The target is a DUF4326 domain-containing protein from an unclassified Yonginvirus, possibly one domain of a longer chain. Its binding site is a mostly helical surface that mixes hydrophobic side chains with polar and charged ones.

Target sequence: MQCKCKKGYKSTWDNLCANCRTPQQQKLHSAKMDEVMEYRITIGNKHHGTKGEYIGRGSPMGNPFVVHGDQDREQAIAGYRNWLTKCIDMQEPTIIAELNRLAYKLIDEKELTLICFCAPKACHGNVIADVLRKVLYDYCNPNI

The binder is a nanobody, starting as: EVQLVESGGGLVQAGGSLRLSCVASGIDLRRYAMAWYRQPPGNERDWVATIWLLFSSSADSVKGRFTVSRDNAKNTLYLQMNSLEPEDTATYYCWDANNKIWGQGTLVTVSS

The binding effects described here, like the structures behind them, are computed predictions rather than measurements. Residues are numbered sequentially along each chain, not by an antibody scheme. Each design is made from, and compared with, the best so far, called the working design.

The first swap is F55L, in the binder's CDR2 loop, where phenylalanine rests against target V135 and D138. It is predicted to be harmful. Leucine keeps V135 but loses D138, suggesting that the ring covers this patch better.

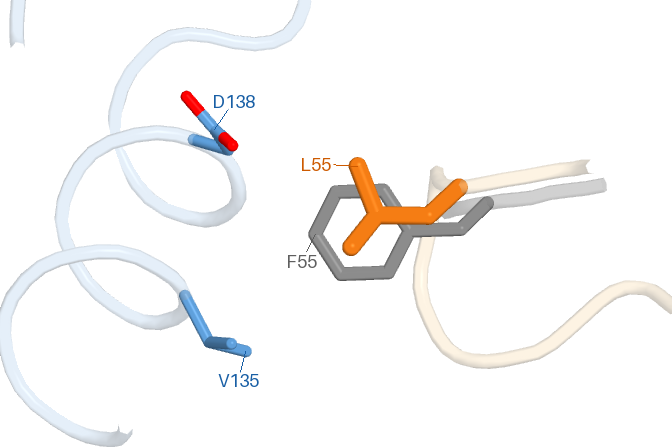
F55L beside target V135 and D138, with the old side chain in gray, the new one in orange and target residues in blue. Each close-up shows one of several predicted models, with close polar atoms joined by dashes; a bond that most other predictions lack is treated as absent in the text.

Next come A33G in CDR1 and S57N in CDR2. The alanine sits against target I96 and N100, and the serine against target Q91. The predicted effect is strongly negative, and the binder can no longer be placed reliably. Losing alanine's methyl may leave a gap, though either swap could be responsible.

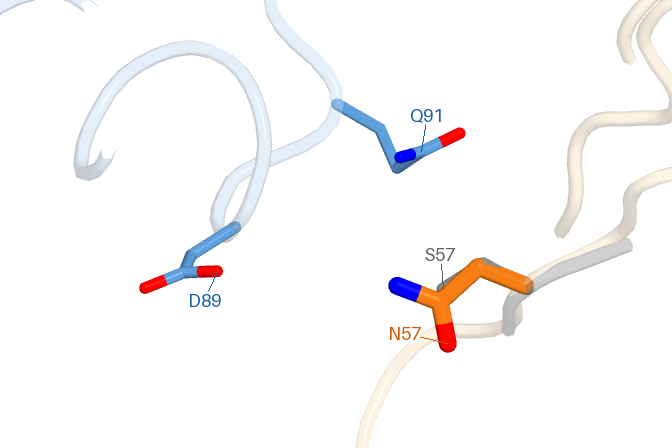
S57N near target D89 and Q91, with the variant overlaid on the earlier pose.

W52M replaces a CDR2 tryptophan spanning target I96, L99, N100 and V135, while A97V changes a CDR3 alanine that grazes the target's P93 and A97. This pair is expected to reduce affinity sharply. No convincing binding arrangement emerges. Valine may crowd the helix, or methionine may fit poorly, but their effects cannot be separated.

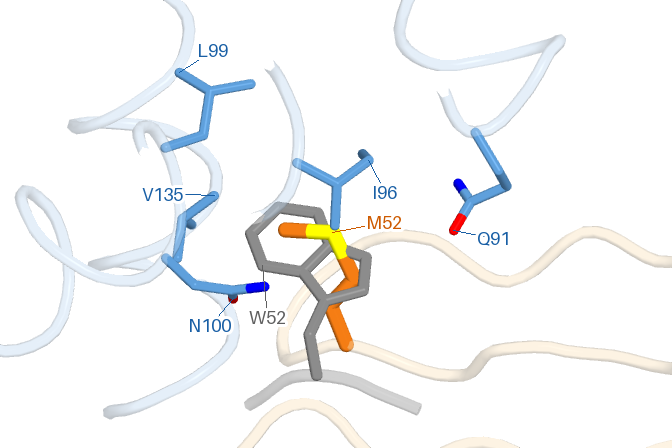
W52M among target Q91, I96, L99, N100 and V135.

In CDR2, L53T changes a leucine that contacts target A103, Y104, V135 and Y139 and hydrogen-bonds through its backbone to target N100. The swap is predicted to be very harmful, leaving no dependable model of the complex. Threonine's hydroxyl probably suits these hydrophobic surroundings poorly.

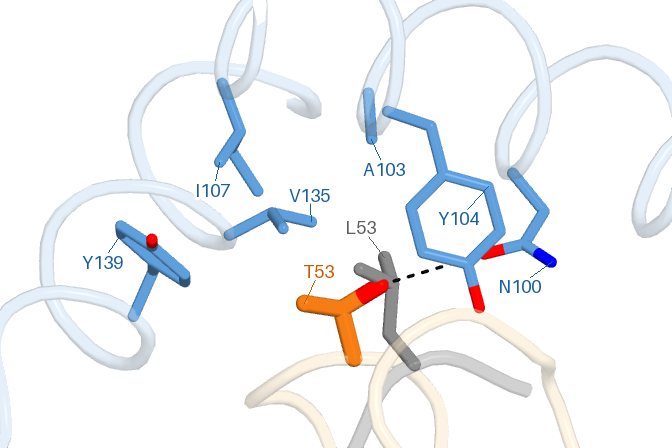
L53T with target N100, A103, Y104, V135 and Y139.

A33N alone alters the binder alanine facing target I96 and N100. It is expected to hurt badly, and the binder's placement becomes uncertain. A larger, polar amide likely has trouble fitting where a methyl meets the helix.

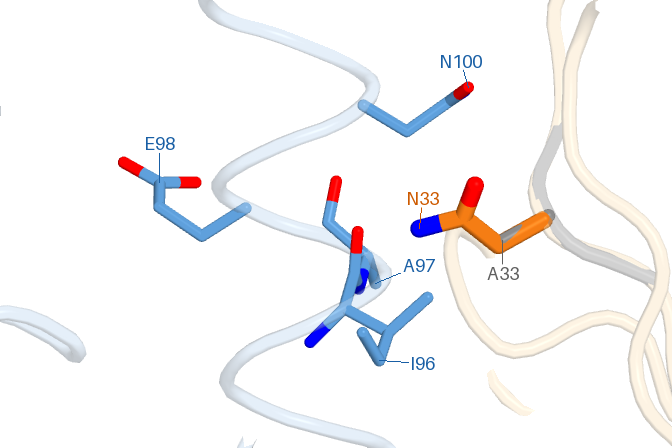
A33N overlaid on the earlier pose, near target I96, A97 and N100.

Another design combines D28I and Y32S in CDR1 with S57G. The aspartate has no steady partner, the tyrosine brushes target N100, and the serine touches target Q91. Together they are predicted to be helpful, and all three enter the working design.

Binder I28 and G57 make no lasting contact, and S32 still only skims target N100. Elsewhere, binder N98 gains a hydrogen bond to target N100, while binder L53 loses its own, along with its contact with target A103. The benefit may come from the loops settling differently, with no single swap identifiable as the cause.

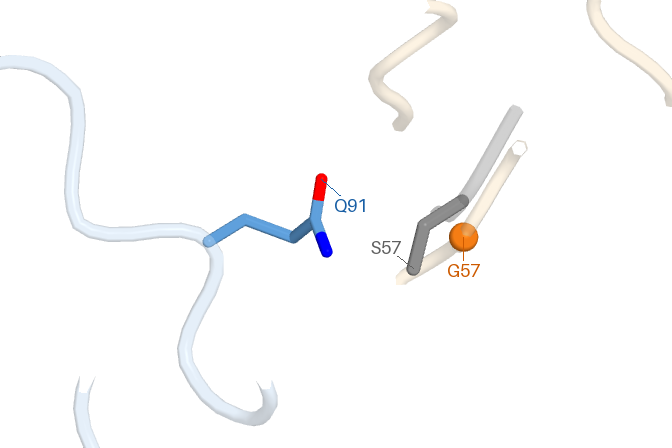
S57G beside target Q91.

R30E changes a CDR1 residue whose backbone hydrogen-bonds to target Y104, and S56T changes a CDR2 residue with no regular contact. The pair is expected to enhance affinity, and both are carried forward. The backbone bond persists and the threonine finds no partner, so the contacts do not explain the gain.

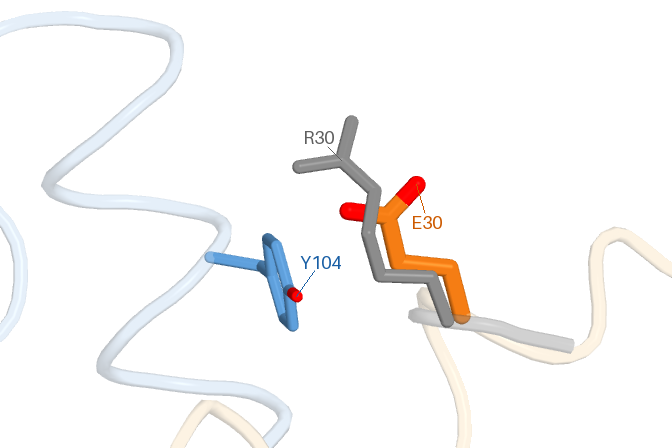
R30E beside target Y104.

F55W comes with N98Y in CDR3. The phenylalanine lies against target V135 and D138, while the asparagine touches target A97 and hydrogen-bonds to that residue's backbone and to target N100. The predicted effect is negative. Tryptophan keeps the old contacts and adds a hydrogen bond to target D138. Tyrosine meets target A97 and R101 without the asparagine's bonds, and binder L53 trades target Y139 for V135. The lost bonds may outweigh the new one.

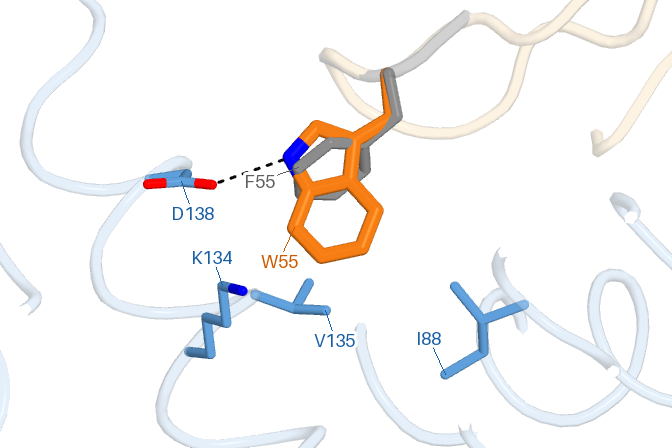
F55W with target I88, K134, V135 and D138.

A33G is next paired with N98T, changing the methyl against target I96 and N100 and the amide bonded to target A97 and N100. This design is expected to hurt considerably. With no trustworthy complex to inspect, one plausible reading is that it removes neighboring supports on the same helix.

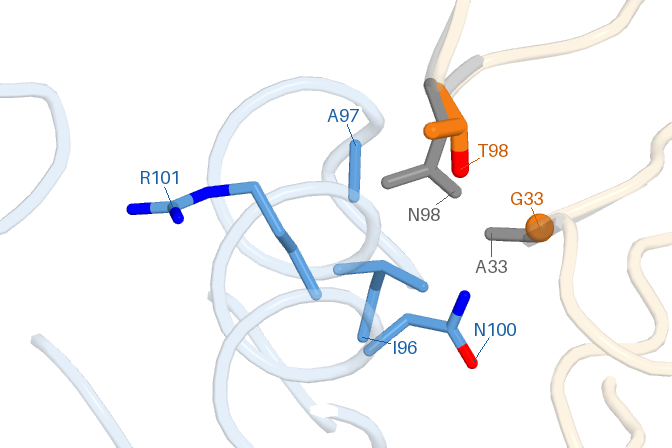
N98T and A33G overlaid on the earlier pose, near target I96, A97, N100 and R101.

E30D, L53I and G57K arrive together. The glutamate's backbone bonds to target Y104, the leucine contacts target Y104 and Y139, and the glycine grazes target Q91. The combination is predicted to be harmless but no better, so the working design stays. Aspartate keeps the backbone bond. Isoleucine retains both tyrosines, adding target V135 and a backbone bond to target N100. Lysine lies along target Q91 and hydrogen-bonds to the backbone of target D89. Extra contacts need not raise predicted affinity.

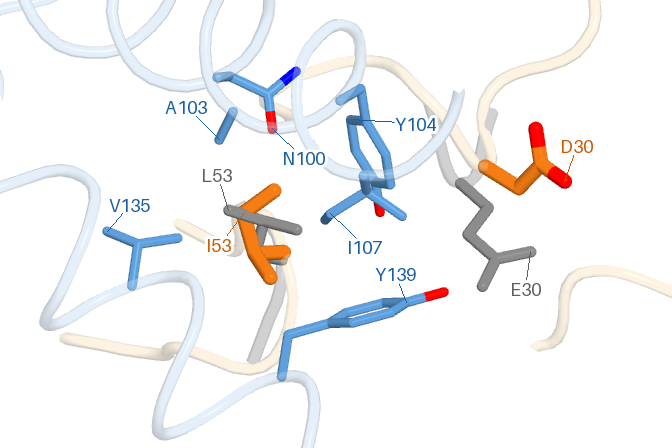
L53I and E30D with target N100, Y104, V135 and Y139.

S58Y puts a ring at a CDR2 position where serine has no steady target partner. Predicted affinity is essentially unchanged, and the swap is not kept. Tyrosine also makes no lasting contact, which probably explains why.

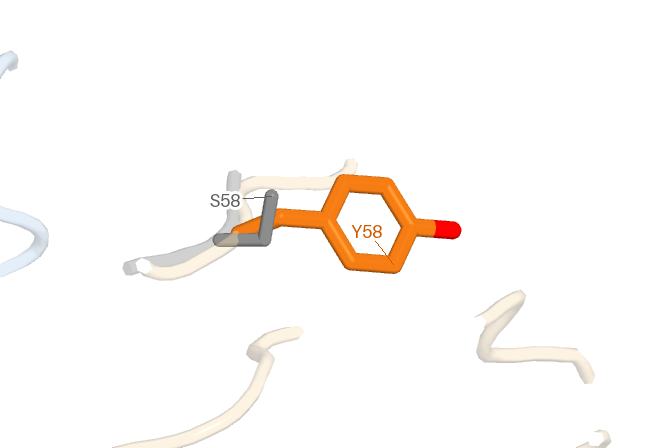
S58Y, with no target residue close enough to draw.

The next swaps are R31I, W52S and A97M. The CDR1 arginine leans on target Y104, forms a salt bridge with target D108 and bonds through its backbone to target N100. The tryptophan hydrogen-bonds to target Q91 and covers target I96, L99 and N100, while the alanine skims target P93 and A97. The predicted effect is neutral, and the working design stands.

The binder shifts position. Isoleucine keeps the backbone bond and target Y104, exchanging the salt bridge for contacts with target I107 and Y139. Serine hardly reaches the target, and methionine meets target A97. Binder I28 takes over the backbone bond to target Y104 from binder E30, which now touches target Y139, and binder W47 and T50 leave target Q91. New CDR1 contacts may compensate for the missing tryptophan.

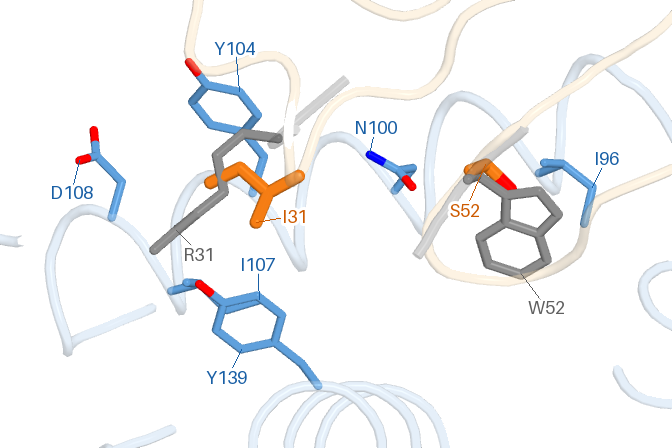
R31I and W52S near target I96, N100, Y104, I107, D108 and Y139, with the old binder overlaid on the new pose.

L54V shortens a CDR2 leucine that touches target Y139 and P142. The predicted effect is positive, and the swap joins the working design. Valine keeps target Y139 and meets D138 in place of P142, suggesting that a compact side chain sits better against the end of this helix.

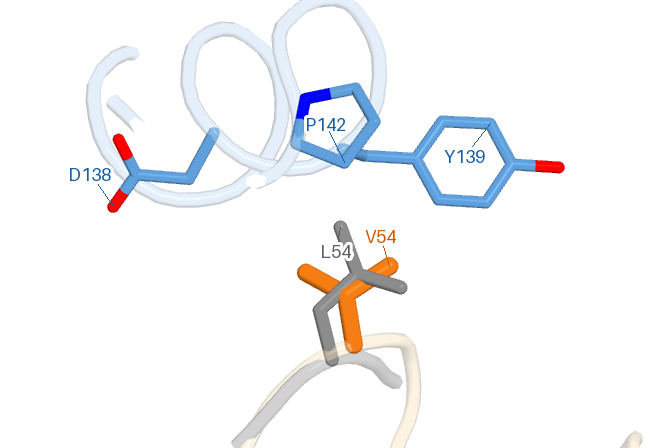
L54V beside target D138, Y139 and P142.

S32N, A33L and G57I enlarge three small binder residues. The serine and glycine lightly brush target N100 and Q91, respectively, and the alanine presses against target I96 and N100. The design is predicted to be highly harmful and yields no reliable bound arrangement. Crowding at position 33 would fit the A33N result, although the other swaps may contribute.

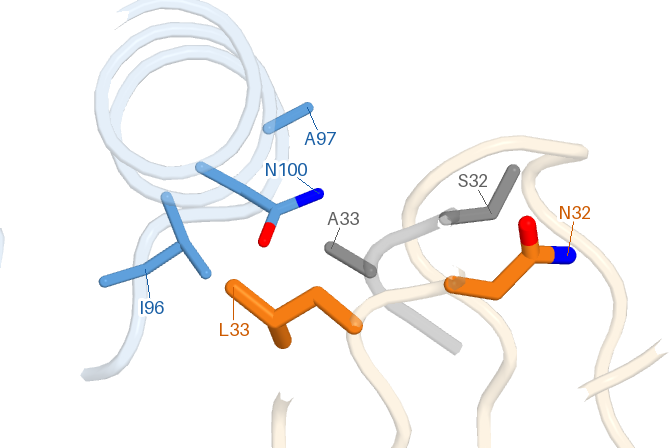
A33L and S32N near target I96, A97 and N100.

L53A trims the binder leucine lying against target Y104 and Y139. It is expected to reduce affinity. Alanine reaches neither ring, and although its backbone bonds to target N100, binder N98 loses its bond there. Lost hydrophobic contact is the likely cost. Threonine fares worse in the starting design, hinting that polarity costs more here than small size.

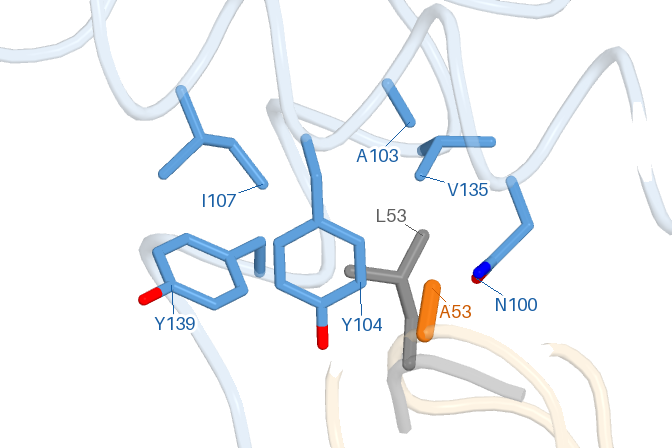
L53A with target N100, Y104, V135 and Y139.

R31G, A33T and N98H all face one target helix. There the arginine engages N100, Y104 and D108, the alanine meets I96 and N100, and the asparagine bonds to A97 and N100. The predicted effect is severely negative, with no credible placement of the binder. Several supports may fail at once, so no one swap can be blamed.

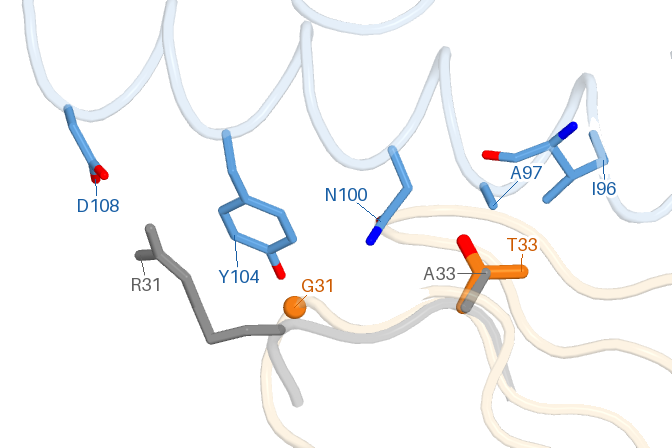
A33T and R31G overlaid on the earlier pose, near target I96, N100, Y104 and D108.

R31H, T50L and F55I replace the arginine engaging target N100, Y104 and D108, a CDR2 threonine touching target Q91, and the phenylalanine over target V135 and D138. They are expected to reduce affinity greatly. Histidine keeps the arginine's contacts except the salt bridge, leucine adds target I96, and isoleucine loses target D138. Binder L53 gains target V135, but binder N98 loses its bond to target N100. Added hydrophobic contact apparently cannot offset these losses.

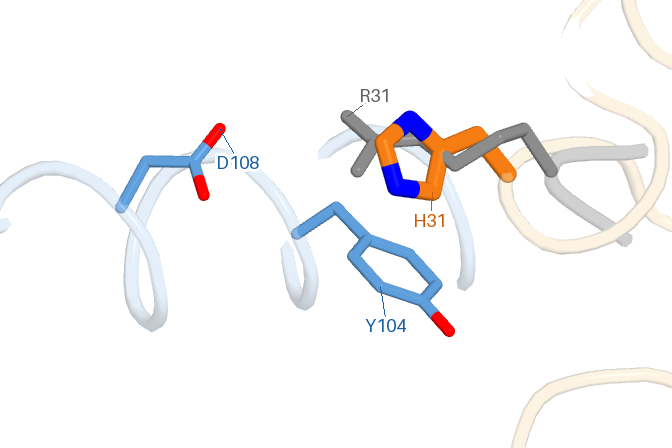
R31H beside target Y104 and D108.

The best design overall carries D28I, R30E, Y32S, L54V, S56T and S57G. It is predicted to bind far better than the starting nanobody, and its interface is modelled with confidence.

Final sequence: EVQLVESGGGLVQAGGSLRLSCVASGIILERSAMAWYRQPPGNERDWVATIWLVFTGSADSVKGRFTVSRDNAKNTLYLQMNSLEPEDTATYYCWDANNKIWGQGTLVTVSS

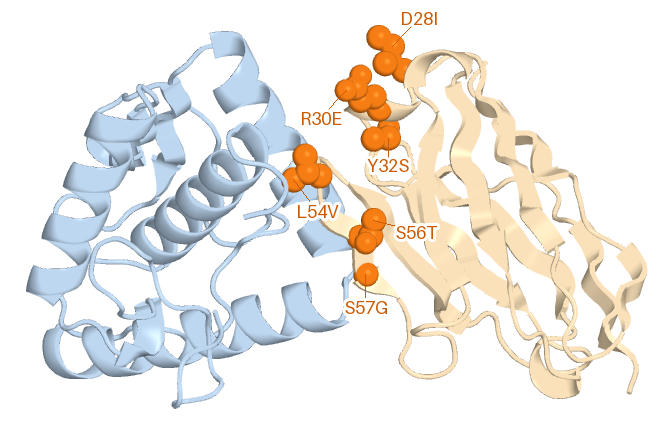
The final complex, with the target in pale blue, the binder in pale orange and side chains that differ from the start as orange spheres.

For this target, the predictions favor hydrophobic coverage from CDR2. Binder W52 spans target I96, L99, N100 and V135, and joins binder W47 and T50 at target Q91. Position 53 wants leucine, or perhaps isoleucine, against target Y104 and Y139. Valine is preferred to leucine at 54, and phenylalanine to leucine at 55, both near target D138.

Around that patch, the predictions favor binder R31 for its salt bridge to target D108, binder N98 for its hydrogen bonds to target A97 and N100, and a small alanine at 33 against target I96 and N100. Binder R31 and W52 appear replaceable, but only in a combination that shifts the pose. The changes to avoid are a small or polar residue at 53 and any replacement of binder A33 or N98: every design that alters either is predicted to hurt, though only A33N is tested alone.